# Designing an antibody against a Rhodobacterales thioesterase

The target is a thioesterase from Rhodobacterales.

Target sequence: MRQVPTVKQDYLYFEELKTRWRDSDVYGHMNNAVFYEYADTIVNSWLINKGSLNVPSSKTVGLVVETRCTYFSELKFPDLVTAGLKLNKLGNSSVHYEIGLFSNFEEKTAARISFIHVFVDVKTRKPKKIPSKLLEPLKSLMKD

The binding site spans strands, neighboring helices and loops, and the binder is an antibody Fv.

Starting design: VH: EVKLQESGGGLVQPGGSLKLSCATSGFSVNIDYIYWVRQTPEKRLEWVAYIAPNGGAPYYPDTVKGRFTISRDNAKNTLYLQMSRLKSEDTAMYYCARAQVGRIIVYWGQGTTVTVSS VL: DIVLTQSPSSLSASLGDTITITCHASQNIEDLLSWYQQKPGNIPKLLIYKASMLYTGVPSRFSGSGSGTGFTLTISSLQPEDIATYYCQQSYGNTTTFGGGTKLEIK

Modelled complex:
């Protein structure tokens, strides 16, 4: 089942991303690996700024277990890129983020990225419940 | 369709206060940078405030810092500019403006006039 | 603050002319310069962003160039509807400033 482009109003947290010449191929088209780097950047930025992820000695960490990207249009250097963030699903130990990438002033996504964290014990690497301090911030990334 | 409409301008004495409103539609006020920009009688354009997305911090030039406060009400899709200790040099047409990525202003409201005079 | 100096402050030209307006920044602003057109009695409209990118719906007779500290707006084949004041604007760093404007009149 193919996804369709989303719009800026579908997302709840936004950051601007800089494009770089080295991130593109010889024709100026963005390297696919860069999109995953952008997704990782906005998720980690949100965790630091809104999710209180700033304790190095935390006993619970989120590990990326799955990332998928659906492309609708090109991103090119030197496009201005906006990343939007929302949650698709909030499980007991898993968080299913969605990142939308927007080119320049376009209102429709150029790409949609599914990005899944599973929270684990730092020492054992076994799944753990999402830290309770994160639950209300994470719910703020969900639309009804 | 993106629209911005200012209101709340008028005549006020020096030292007075006014609160401007900017009603918006066609976008969420939380997703982009929103500006207040004024145009003086001499036709100069000056930014006087902006607020970042995601509930981000406001920014002001030194000429109005401490006197003006930008805020937003996401539920009402409305921006505000609270102006205090107004001076004659604050006389201008005040625009609400939507800036997108790179803080590039793409949409302008129609403006509301503020006149500071005895 | 980053100062933008526009030149000339006013300009009178004939229909069909090609004209240029310059904007000089007091420091390097990369390509983060925009151009706006304000027709008499109207609100400003975006023409050009990132120094040279044409905004949607703007006629191709408008073009922009430059980077760093020196920028140029060019209008070719001047039309009656181009009577306006033109402003440059920078969005580098945490501040936003505008040039002083260039008033264009048609002889």
């Amino acid at each position: 089942m193919r996804q369709v482009p989303t719009v800026k109003q579908d997302y709840l947290y936004f950051e601007e991303l800089k494009t770089r010449w080295r991130d593109s191929d010889v024709y100026g088209h963005m390297n696919n690996a860069v999109f995953y780097e952008y997704a990782d950047t906005i998720v980690n930025s949100w965790l630091i700024n809104k999710g209180s992820l700033n304790v190095p000695s935390s006993k619970t960490v989120g590990l990326v277990v799955e990332t998928r990207c659906t492309y609708f249009s090109e991103l090119k250097f030197p496009d201005l890129v906006t990343a939007g963030l929302k949650l698709n699903k909030l499980g007991n130990s898993s968080v299913h983020y969605e990142i939308g990438l927007f080119s320049n002033f376009e209102e429709k996504t150029a790409a949609r990225i599914s990005f899944i964290h599973v929270f684990v014990d730092v020492k054992t690497r076994k799944p753990k419940k999402i830290p309770s301090k994160l639950l209300e911030p994470l719910k703020s990334l969900m639309k009804d | 369709e993106v629209k911005l409409q200012e209101s709340g301008g008028g005549l006020v004495q020096p030292g007075g206060s006014l609160k401007l409103s900017c009603a918006t539609s066609g976008f969420s006020v939380n997703i982009d940078y929103i500006y207040w920009v004024r145009q003086t009688p001499e036709k100069r354009l000056e930014w006087v405030a902006y607020i970042a997305p995601n509930g981000g911090a406001p920014y002001y030039p030194d000429t109005v810092k401490g006197r003006f406060t930008i805020s937003r009400d996401n539920a009402k899709n409305t921006l505000y500019l609270q102006m205090s200790r107004l001076k004659s040099e604050d006389t201008a047409m005040y625009y609400c403006a939507r800036a997108q990525v790179g803080r590039i202003i793409v949409y302008w409201g129609q403006g509301t006039t503020v006149t500071v005079s005895s | 603050d980053i100062v933008l100096t526009q030149s000339p402050s006013s300009l009178s030209a004939s229909l069909g002319d090609t004209i240029t307006i310059t904007c000089h920044a007091s420091q390097n602003i990369e390509d983060l310069l925009s151009w706006y057109q304000q027709k008499p009695g109207n609100i400003p409209k975006l023409l050009i962003y990132k120094a040279s990118m044409l905004y949607t719906g703007v006629p191709s007779r408008f073009s922009g160039s430059g980077s760093g500290t020196g920028f140029t707006l060019t209008i070719s084949s001047l039309q009656p509807e181009d009577i306006a004041t033109y402003y440059c604007q920078q969005s580098y760093g945490n501040t936003t400033t505008f040039g002083g404007g260039t008033k264009l009149e048609i002889k």

Antibody residues carry H: for the heavy chain or L: for the light chain; unprefixed residues belong to the target. Numbering is sequential along each chain. The site includes Phe14 and Glu16 on a strand, Lys8 and Lys50 in helices, and Pro78, Leu80, Phe105 and Glu107 in loops.

All structures and binding effects here are computed predictions rather than measurements. Each variant is compared with the parent sequence, meaning the best design so far.

## CDR-H3 and its neighbors

Problem: How does H:R103I + H:V106F + L:Y49I compare with the starting design?

Solution: It scores far below, and the parent sequence stays. Originally, H:Val106 and L:Tyr49 rest against Phe105, while H:Arg103 grazes Glu16. The variant cannot be placed reliably, so its contacts are unknown. Enlarging one neighbor of Phe105 while removing another's ring may spoil the fit, but no single mutation can be blamed.

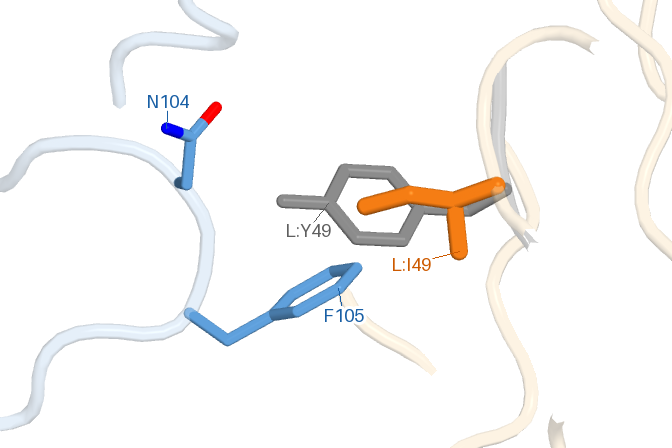
L:Y49I is overlaid on the parent's pose near Asn104 and Phe105, with the old side chain gray, the new one orange and target residues blue. In every panel, a dashed line is a polar contact in that particular model; the text goes by what most predictions agree on, which may be fewer bonds.

Problem: What does L:M53R do in CDR-L2?

Solution: Predicted binding is about unchanged, and the mutation is not kept. Methionine has no steady contact here, whereas arginine lies against Pro78 and hydrogen-bonds to its backbone. The cost of drawing a charged group out of water may offset that bond.

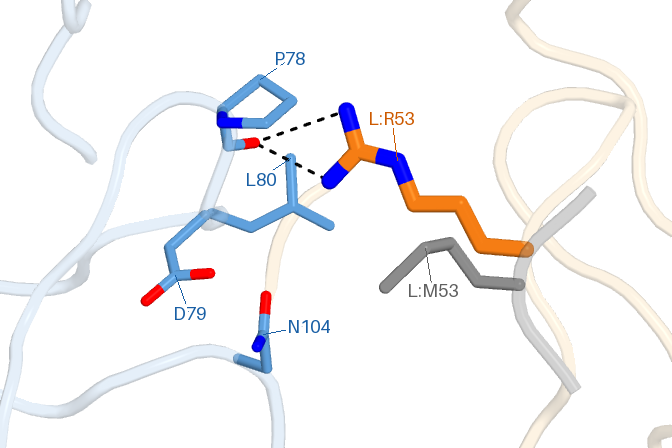
L:M53R is shown with Pro78, Asp79, Leu80 and Asn104.

Problem: How does H:Q100W + L:Y49I + L:K50F fare?

Solution: By the model, it is far less likely to bind, and it is dropped. In the parent sequence, H:Gln100 touches Phe105 and hydrogen-bonds to Glu107, L:Tyr49 also meets Phe105, and L:Lys50 lies against Leu80. No dependable pose emerges afterward. The new rings may crowd the interface; L:Y49I, common to both losses so far, is also suspect but is never tested alone.

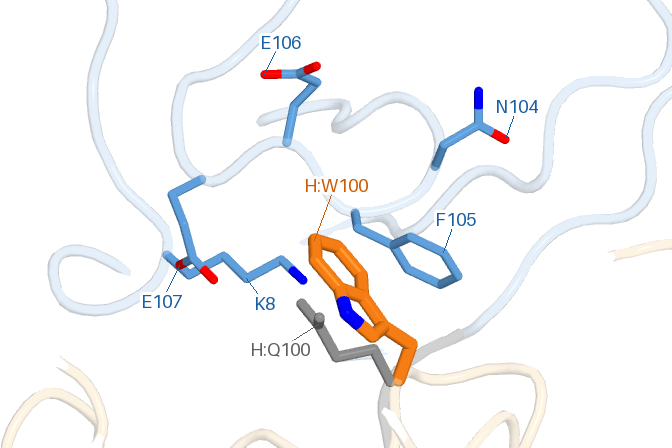
H:Q100W is overlaid on the parent's pose near Lys8, Phe105 and Glu107.

Problem: What follows from H:Y33S in CDR-H1?

Solution: The variant scores level with the parent sequence, which stays. Tyrosine only brushes Glu16, and serine makes no lasting contact. Elsewhere, H:Ile31 picks up Leu12, while H:Gln100 loses its hydrogen bond to Glu107. The ring appears dispensable.

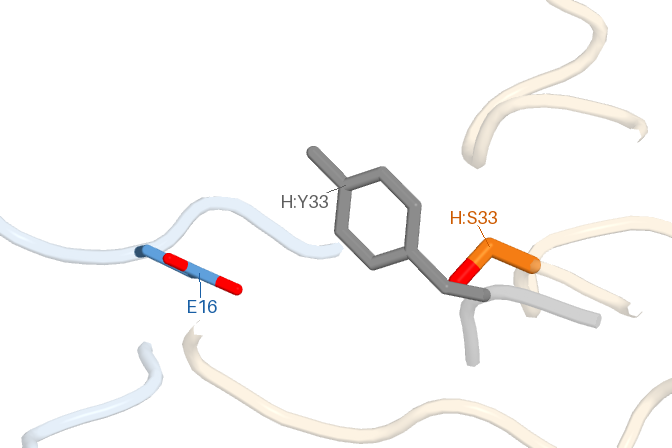
H:Y33S is shown beside Glu16.

Problem: What is the effect of H:Q100M + H:G102Q in CDR-H3?

Solution: It brings a predicted gain and becomes the parent sequence. H:Met100 gives up glutamine's hydrogen bond to Glu107 but stays against Phe105, a suitable partner for a flexible nonpolar chain. H:Gln102 keeps glycine's backbone hydrogen bond to Glu16 and adds contact with Leu80. Meanwhile, H:Asp32 gains a salt bridge to Lys8, and H:Val101 loses touch with Asn104. Better coverage of the nonpolar patch may explain the gain, though neither mutation is isolated.

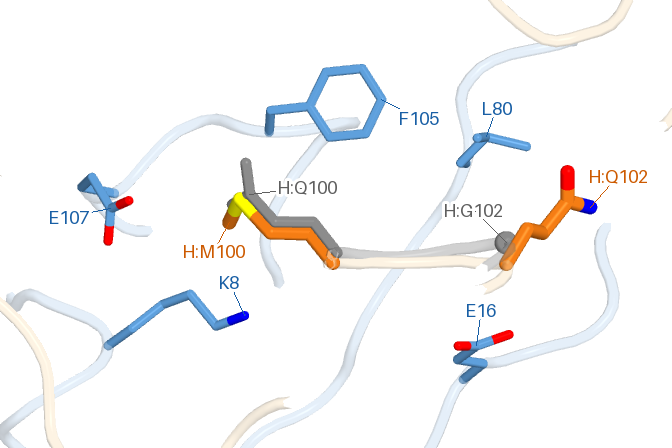
H:Q100M + H:G102Q is shown with Lys8, Glu16, Leu80, Phe105 and Glu107.

## The surroundings of Phe105 and Glu107, and CDR-L3

Problem: Where does H:N30L + H:Y107K + L:Y55F stand?

Solution: It scores about the same and is not carried forward. Neither residue at H:30 engages the target steadily, and H:Lys107 loses tyrosine's faint contact with the target's Glu107, forming no salt bridge. L:Phe55 meets Phe105 as tyrosine does, suggesting that the hydroxyl matters little.

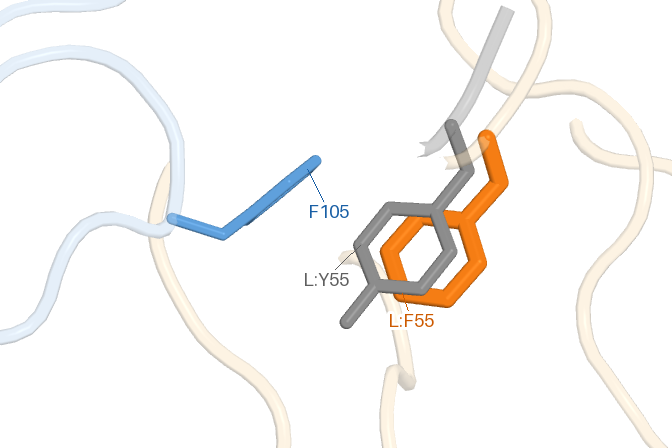
L:Y55F is shown beside Phe105.

Problem: What happens with H:R98Y + L:Y55L?

Solution: A large predicted loss rules it out. In the parent sequence, H:Arg98 forms a salt bridge with Glu107, despite the like charge of nearby Lys8, and L:Tyr55 contacts Phe105. The variant has no reliable placement. Tyrosine cannot supply arginine's charge, a plausible cause, although the light-chain mutation may contribute.

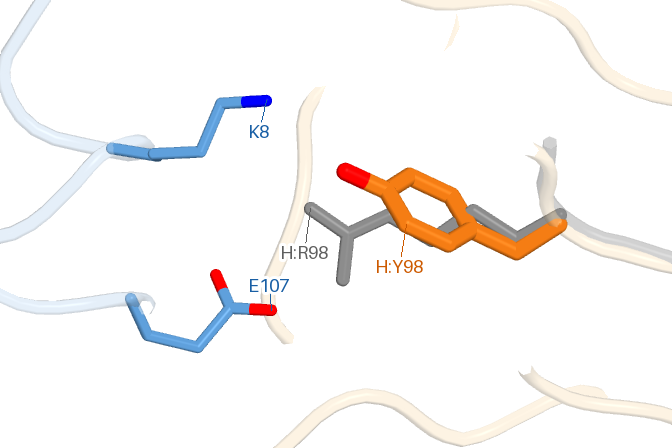
H:R98Y is overlaid on the parent's pose near Lys8 and Glu107.

Problem: How does L:T96A in CDR-L3 affect the prediction?

Solution: There is essentially no change, so threonine stays. Neither side chain makes steady contact with the target, which fits the result.

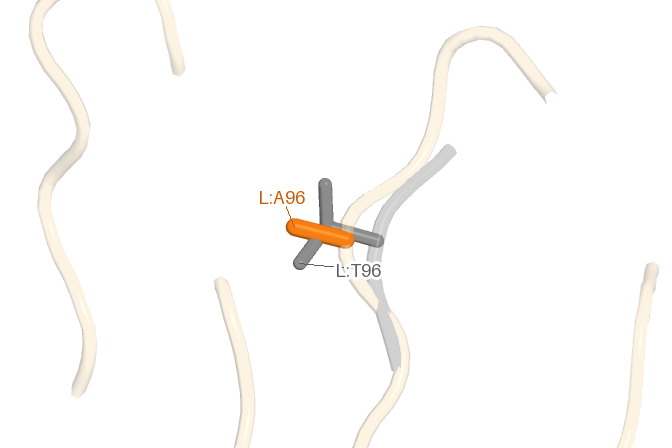
L:T96A is shown with no target residue close enough to draw.

## The heavy-chain loops around Lys8, Phe14 and Glu16

Problem: What does H:P53R do in CDR-H2?

Solution: The variant scores above the parent sequence and replaces it. Proline has no steady target partner, but arginine lies against Phe14 and forms a salt bridge with Glu16. Its long hydrocarbon stem and positive tip seem well matched to a strand presenting a ring beside an acid.

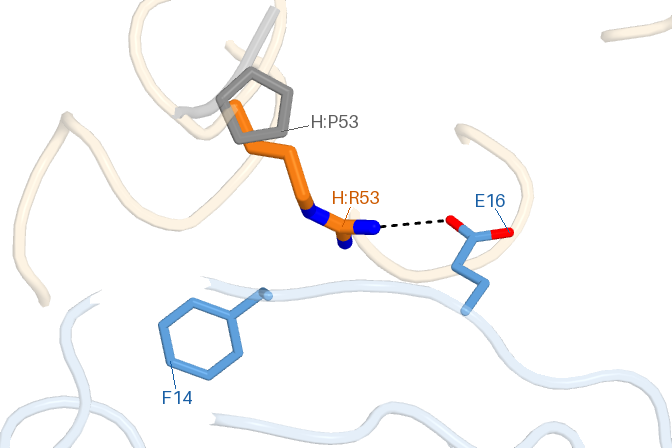
H:P53R is shown with Phe14 and Glu16.

Problem: How does H:Y33W + H:Y107R + L:Y49F compare?

Solution: By the model, it is about as likely to bind, and it is set aside. H:Trp33 skims Glu16 just as tyrosine does, and H:Arg107 loses the marginal contact with the target's Glu107. In the framework, L:Phe49 keeps tyrosine's current contacts with Leu80 and Phe105 and adds Asn104, so a ring may suffice there. Elsewhere, H:Arg53 comes close to the positive Lys8, and H:Asn54 loses its backbone hydrogen bond to Lys50.

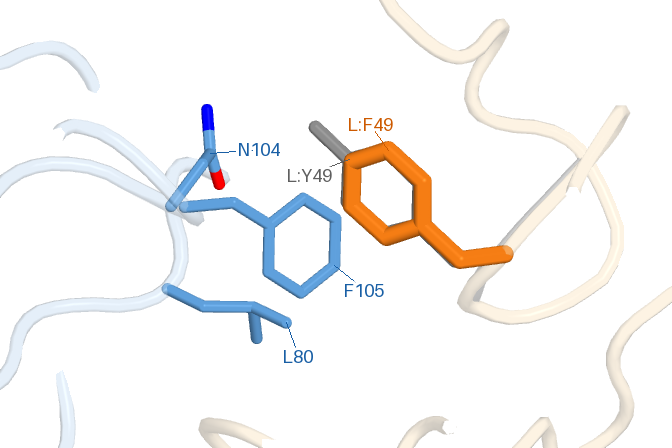
L:Y49F is shown with Leu80, Asn104 and Phe105.

Problem: What comes of H:D32S in CDR-H1?

Solution: The predicted loss is large, and aspartate stays. H:Asp32 is only marginally in contact with Lys8 in this parent sequence, yet the serine variant cannot be positioned with confidence. That contact alone does not explain the result. Given the earlier salt bridge, the negative charge may help accommodate Lys8 near H:Arg98.

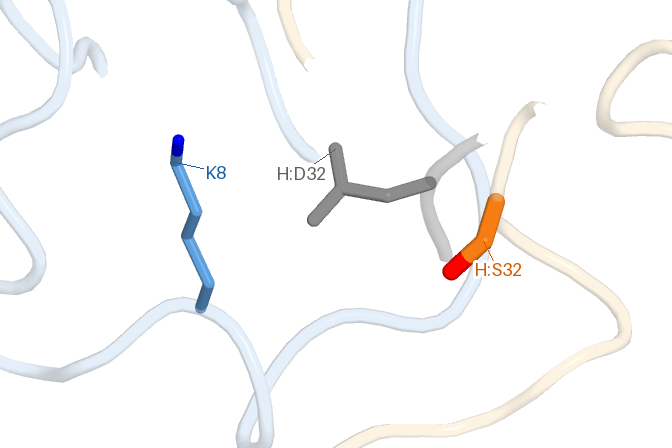
H:D32S is shown beside Lys8.

Problem: How does H:R53M fare?

Solution: It scores far below the parent sequence and is discarded. Arginine contacts Phe14 and pairs with Glu16; with methionine, no trustworthy pose is found. Losing the charge probably matters, but it cannot be the whole explanation, since earlier designs hold a pose with uncharged proline here.

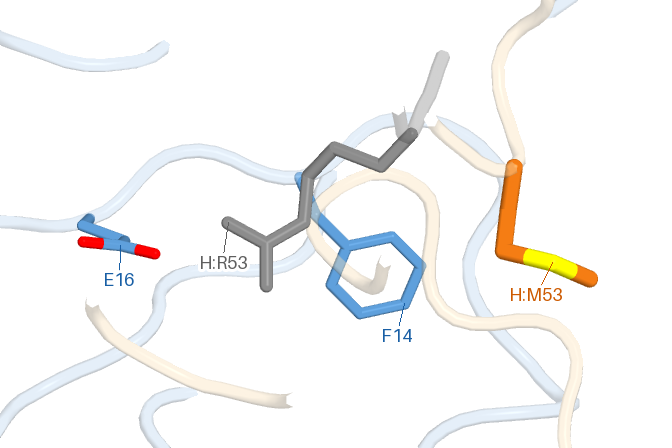
H:R53M is overlaid on the parent's pose near Phe14 and Glu16.

Problem: What is the effect of H:M100I in CDR-H3?

Solution: The model makes binding far less likely, so methionine stays. In this parent sequence it reaches both Lys8 and Phe105. Isoleucine retains only Phe105, although H:Tyr107 gains a hydrogen bond to the target's Glu107. Since glutamine is also tolerated, a long, slender side chain may matter more here than hydrophobicity alone.

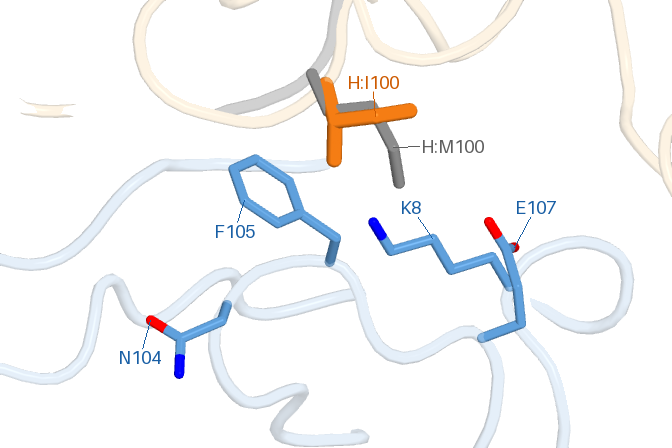
H:M100I is shown with Lys8, Asn104, Phe105 and Glu107.

## CDR-L2 and the heavy-chain rim

Problem: Where does H:G55D + L:M53R stand?

Solution: This pair gives a predicted gain and is carried forward. Like glycine, H:Asp55 has no steady target contact. L:Met53 by now touches Pro78, and arginine keeps that contact while adding a hydrogen bond to its backbone. Because L:M53R alone is neutral in the starting design, the gain could reflect H:G55D, the combination or the changed background.

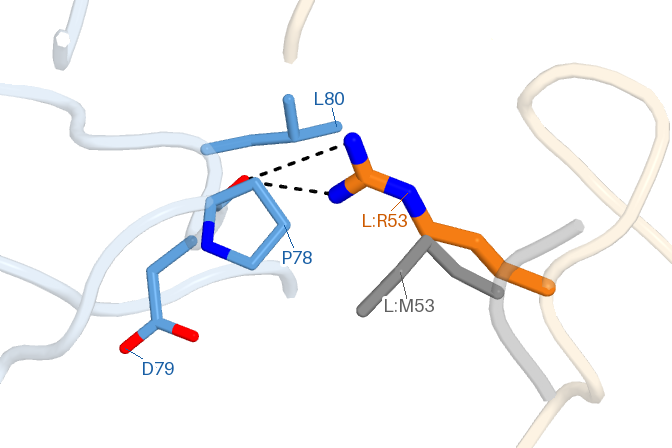
L:M53R is shown with Pro78, Asp79 and Leu80.

Problem: What happens with H:G26A + H:R98S + L:R53Y?

Solution: The variant scores far below the parent sequence and is dropped. H:Ala26 grazes Gln9 as glycine does. H:Ser98 loses the salt bridge to Glu107, and L:Tyr53 touches Pro78 without arginine's hydrogen bond. H:Tyr33 gains a hydrogen bond to Glu16, while H:Asn54 loses its bond to Lys50. Both variants that replace H:Arg98 fare badly, pointing to its salt bridge, though neither isolates it.

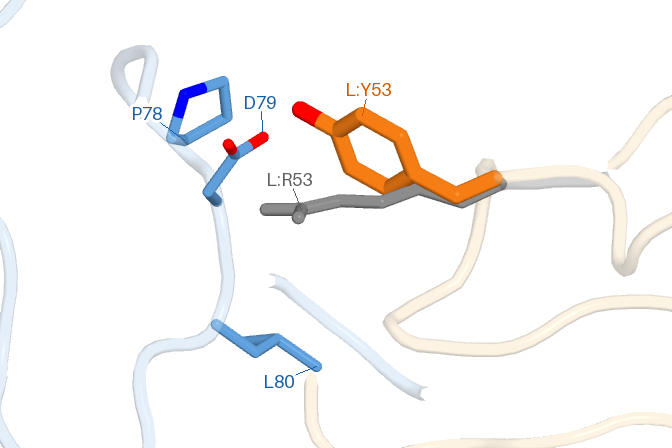
L:R53Y is shown with Pro78, Asp79 and Leu80.

Problem: How does H:I31S + H:I34M + L:L32Y compare?

Solution: It is more likely to bind, by the model, and becomes the parent sequence. H:Ile31 lies against Lys8 and Phe14, whereas serine keeps only Phe14, and H:Asp32 regains its salt bridge to Lys8. Positions H:34 and L:32 lack steady target contacts before and after. A smaller residue at H:31 may let Lys8 approach the aspartate, but the credit cannot be divided among the mutations.

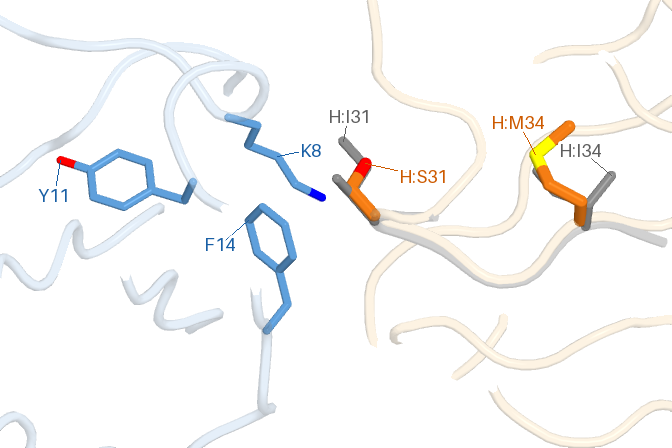
H:I31S + H:I34M is shown with Lys8, Tyr11 and Phe14.

Problem: What follows from H:R103I + L:Y55V?

Solution: Predicted binding holds about steady, and the parent sequence stays. H:Ile103 loses arginine's slight contact with Glu16, and L:Val55 no longer reaches Phe105 as tyrosine does. L:Leu46 now meets Phe105, perhaps compensating, and H:Arg53 gains a hydrogen bond to the backbone of Phe14.

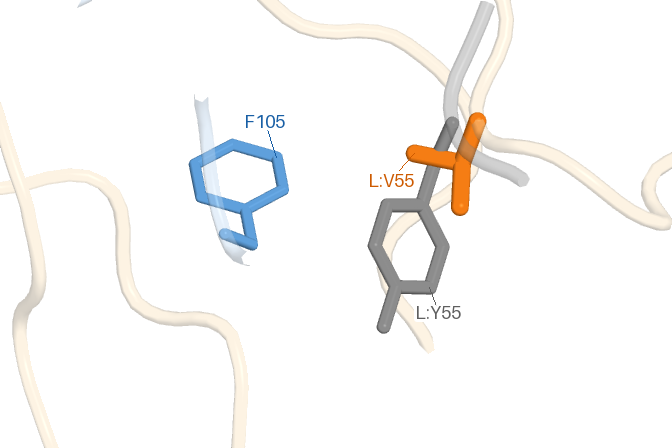
L:Y55V is shown beside Phe105.

## The whole interface

The best design overall carries H:I31S + H:I34M + H:P53R + H:G55D + H:Q100M + H:G102Q + L:L32Y + L:M53R. It scores far above the starting design, and its interface is predicted with confidence.

Final design: VH: EVKLQESGGGLVQPGGSLKLSCATSGFSVNSDYMYWVRQTPEKRLEWVAYIARNDGAPYYPDTVKGRFTISRDNAKNTLYLQMSRLKSEDTAMYYCARAMVQRIIVYWGQGTTVTVSS VL: DIVLTQSPSSLSASLGDTITITCHASQNIEDYLSWYQQKPGNIPKLLIYKASRLYTGVPSRFSGSGSGTGFTLTISSLQPEDIATYYCQQSYGNTTTFGGGTKLEIK

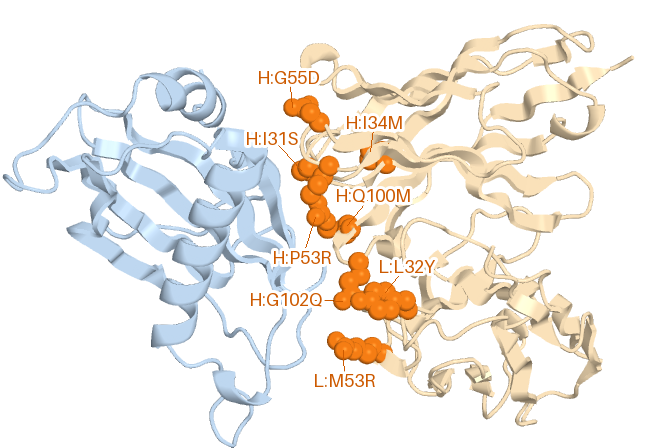
The final complex shows the target in pale blue, the binder in pale orange and side chains that differ from the start as orange spheres.

The predictions favor a binder that covers Phe105 and Leu80 with well-fitted, largely nonpolar surfaces. H:Met100, H:Val101, H:Ile104, H:Val106, L:Tyr49 and L:Tyr55 surround Phe105, while H:Val101, H:Gln102, L:Tyr49 and L:Lys50 meet Leu80. A long, flexible side chain suits H:100, and an aromatic ring appears to suit L:49; L:55 seems more forgiving.

Around that patch, they favor complementary charges: H:Arg53 for Glu16, H:Asp32 for Lys8 and, less directly tested, H:Arg98 for Glu107. H:Ser31, H:Arg53 and H:Asn54 cover Phe14. Hydrogen bonds involving backbone atoms link H:Asn54 to Phe14 and Lys50, H:Gln102 to Glu16, and L:Arg53 to Pro78.

The predictions argue against removing those heavy-chain charges, branching close to the backbone at H:100, or combining bulkier CDR-H3 residues beside Phe105 with loss of the L:49 ring. Positions H:33 and L:96 tolerate the mutations tried, but H:Asp32 shows that a faint contact in one modelled structure does not make a residue safe to replace.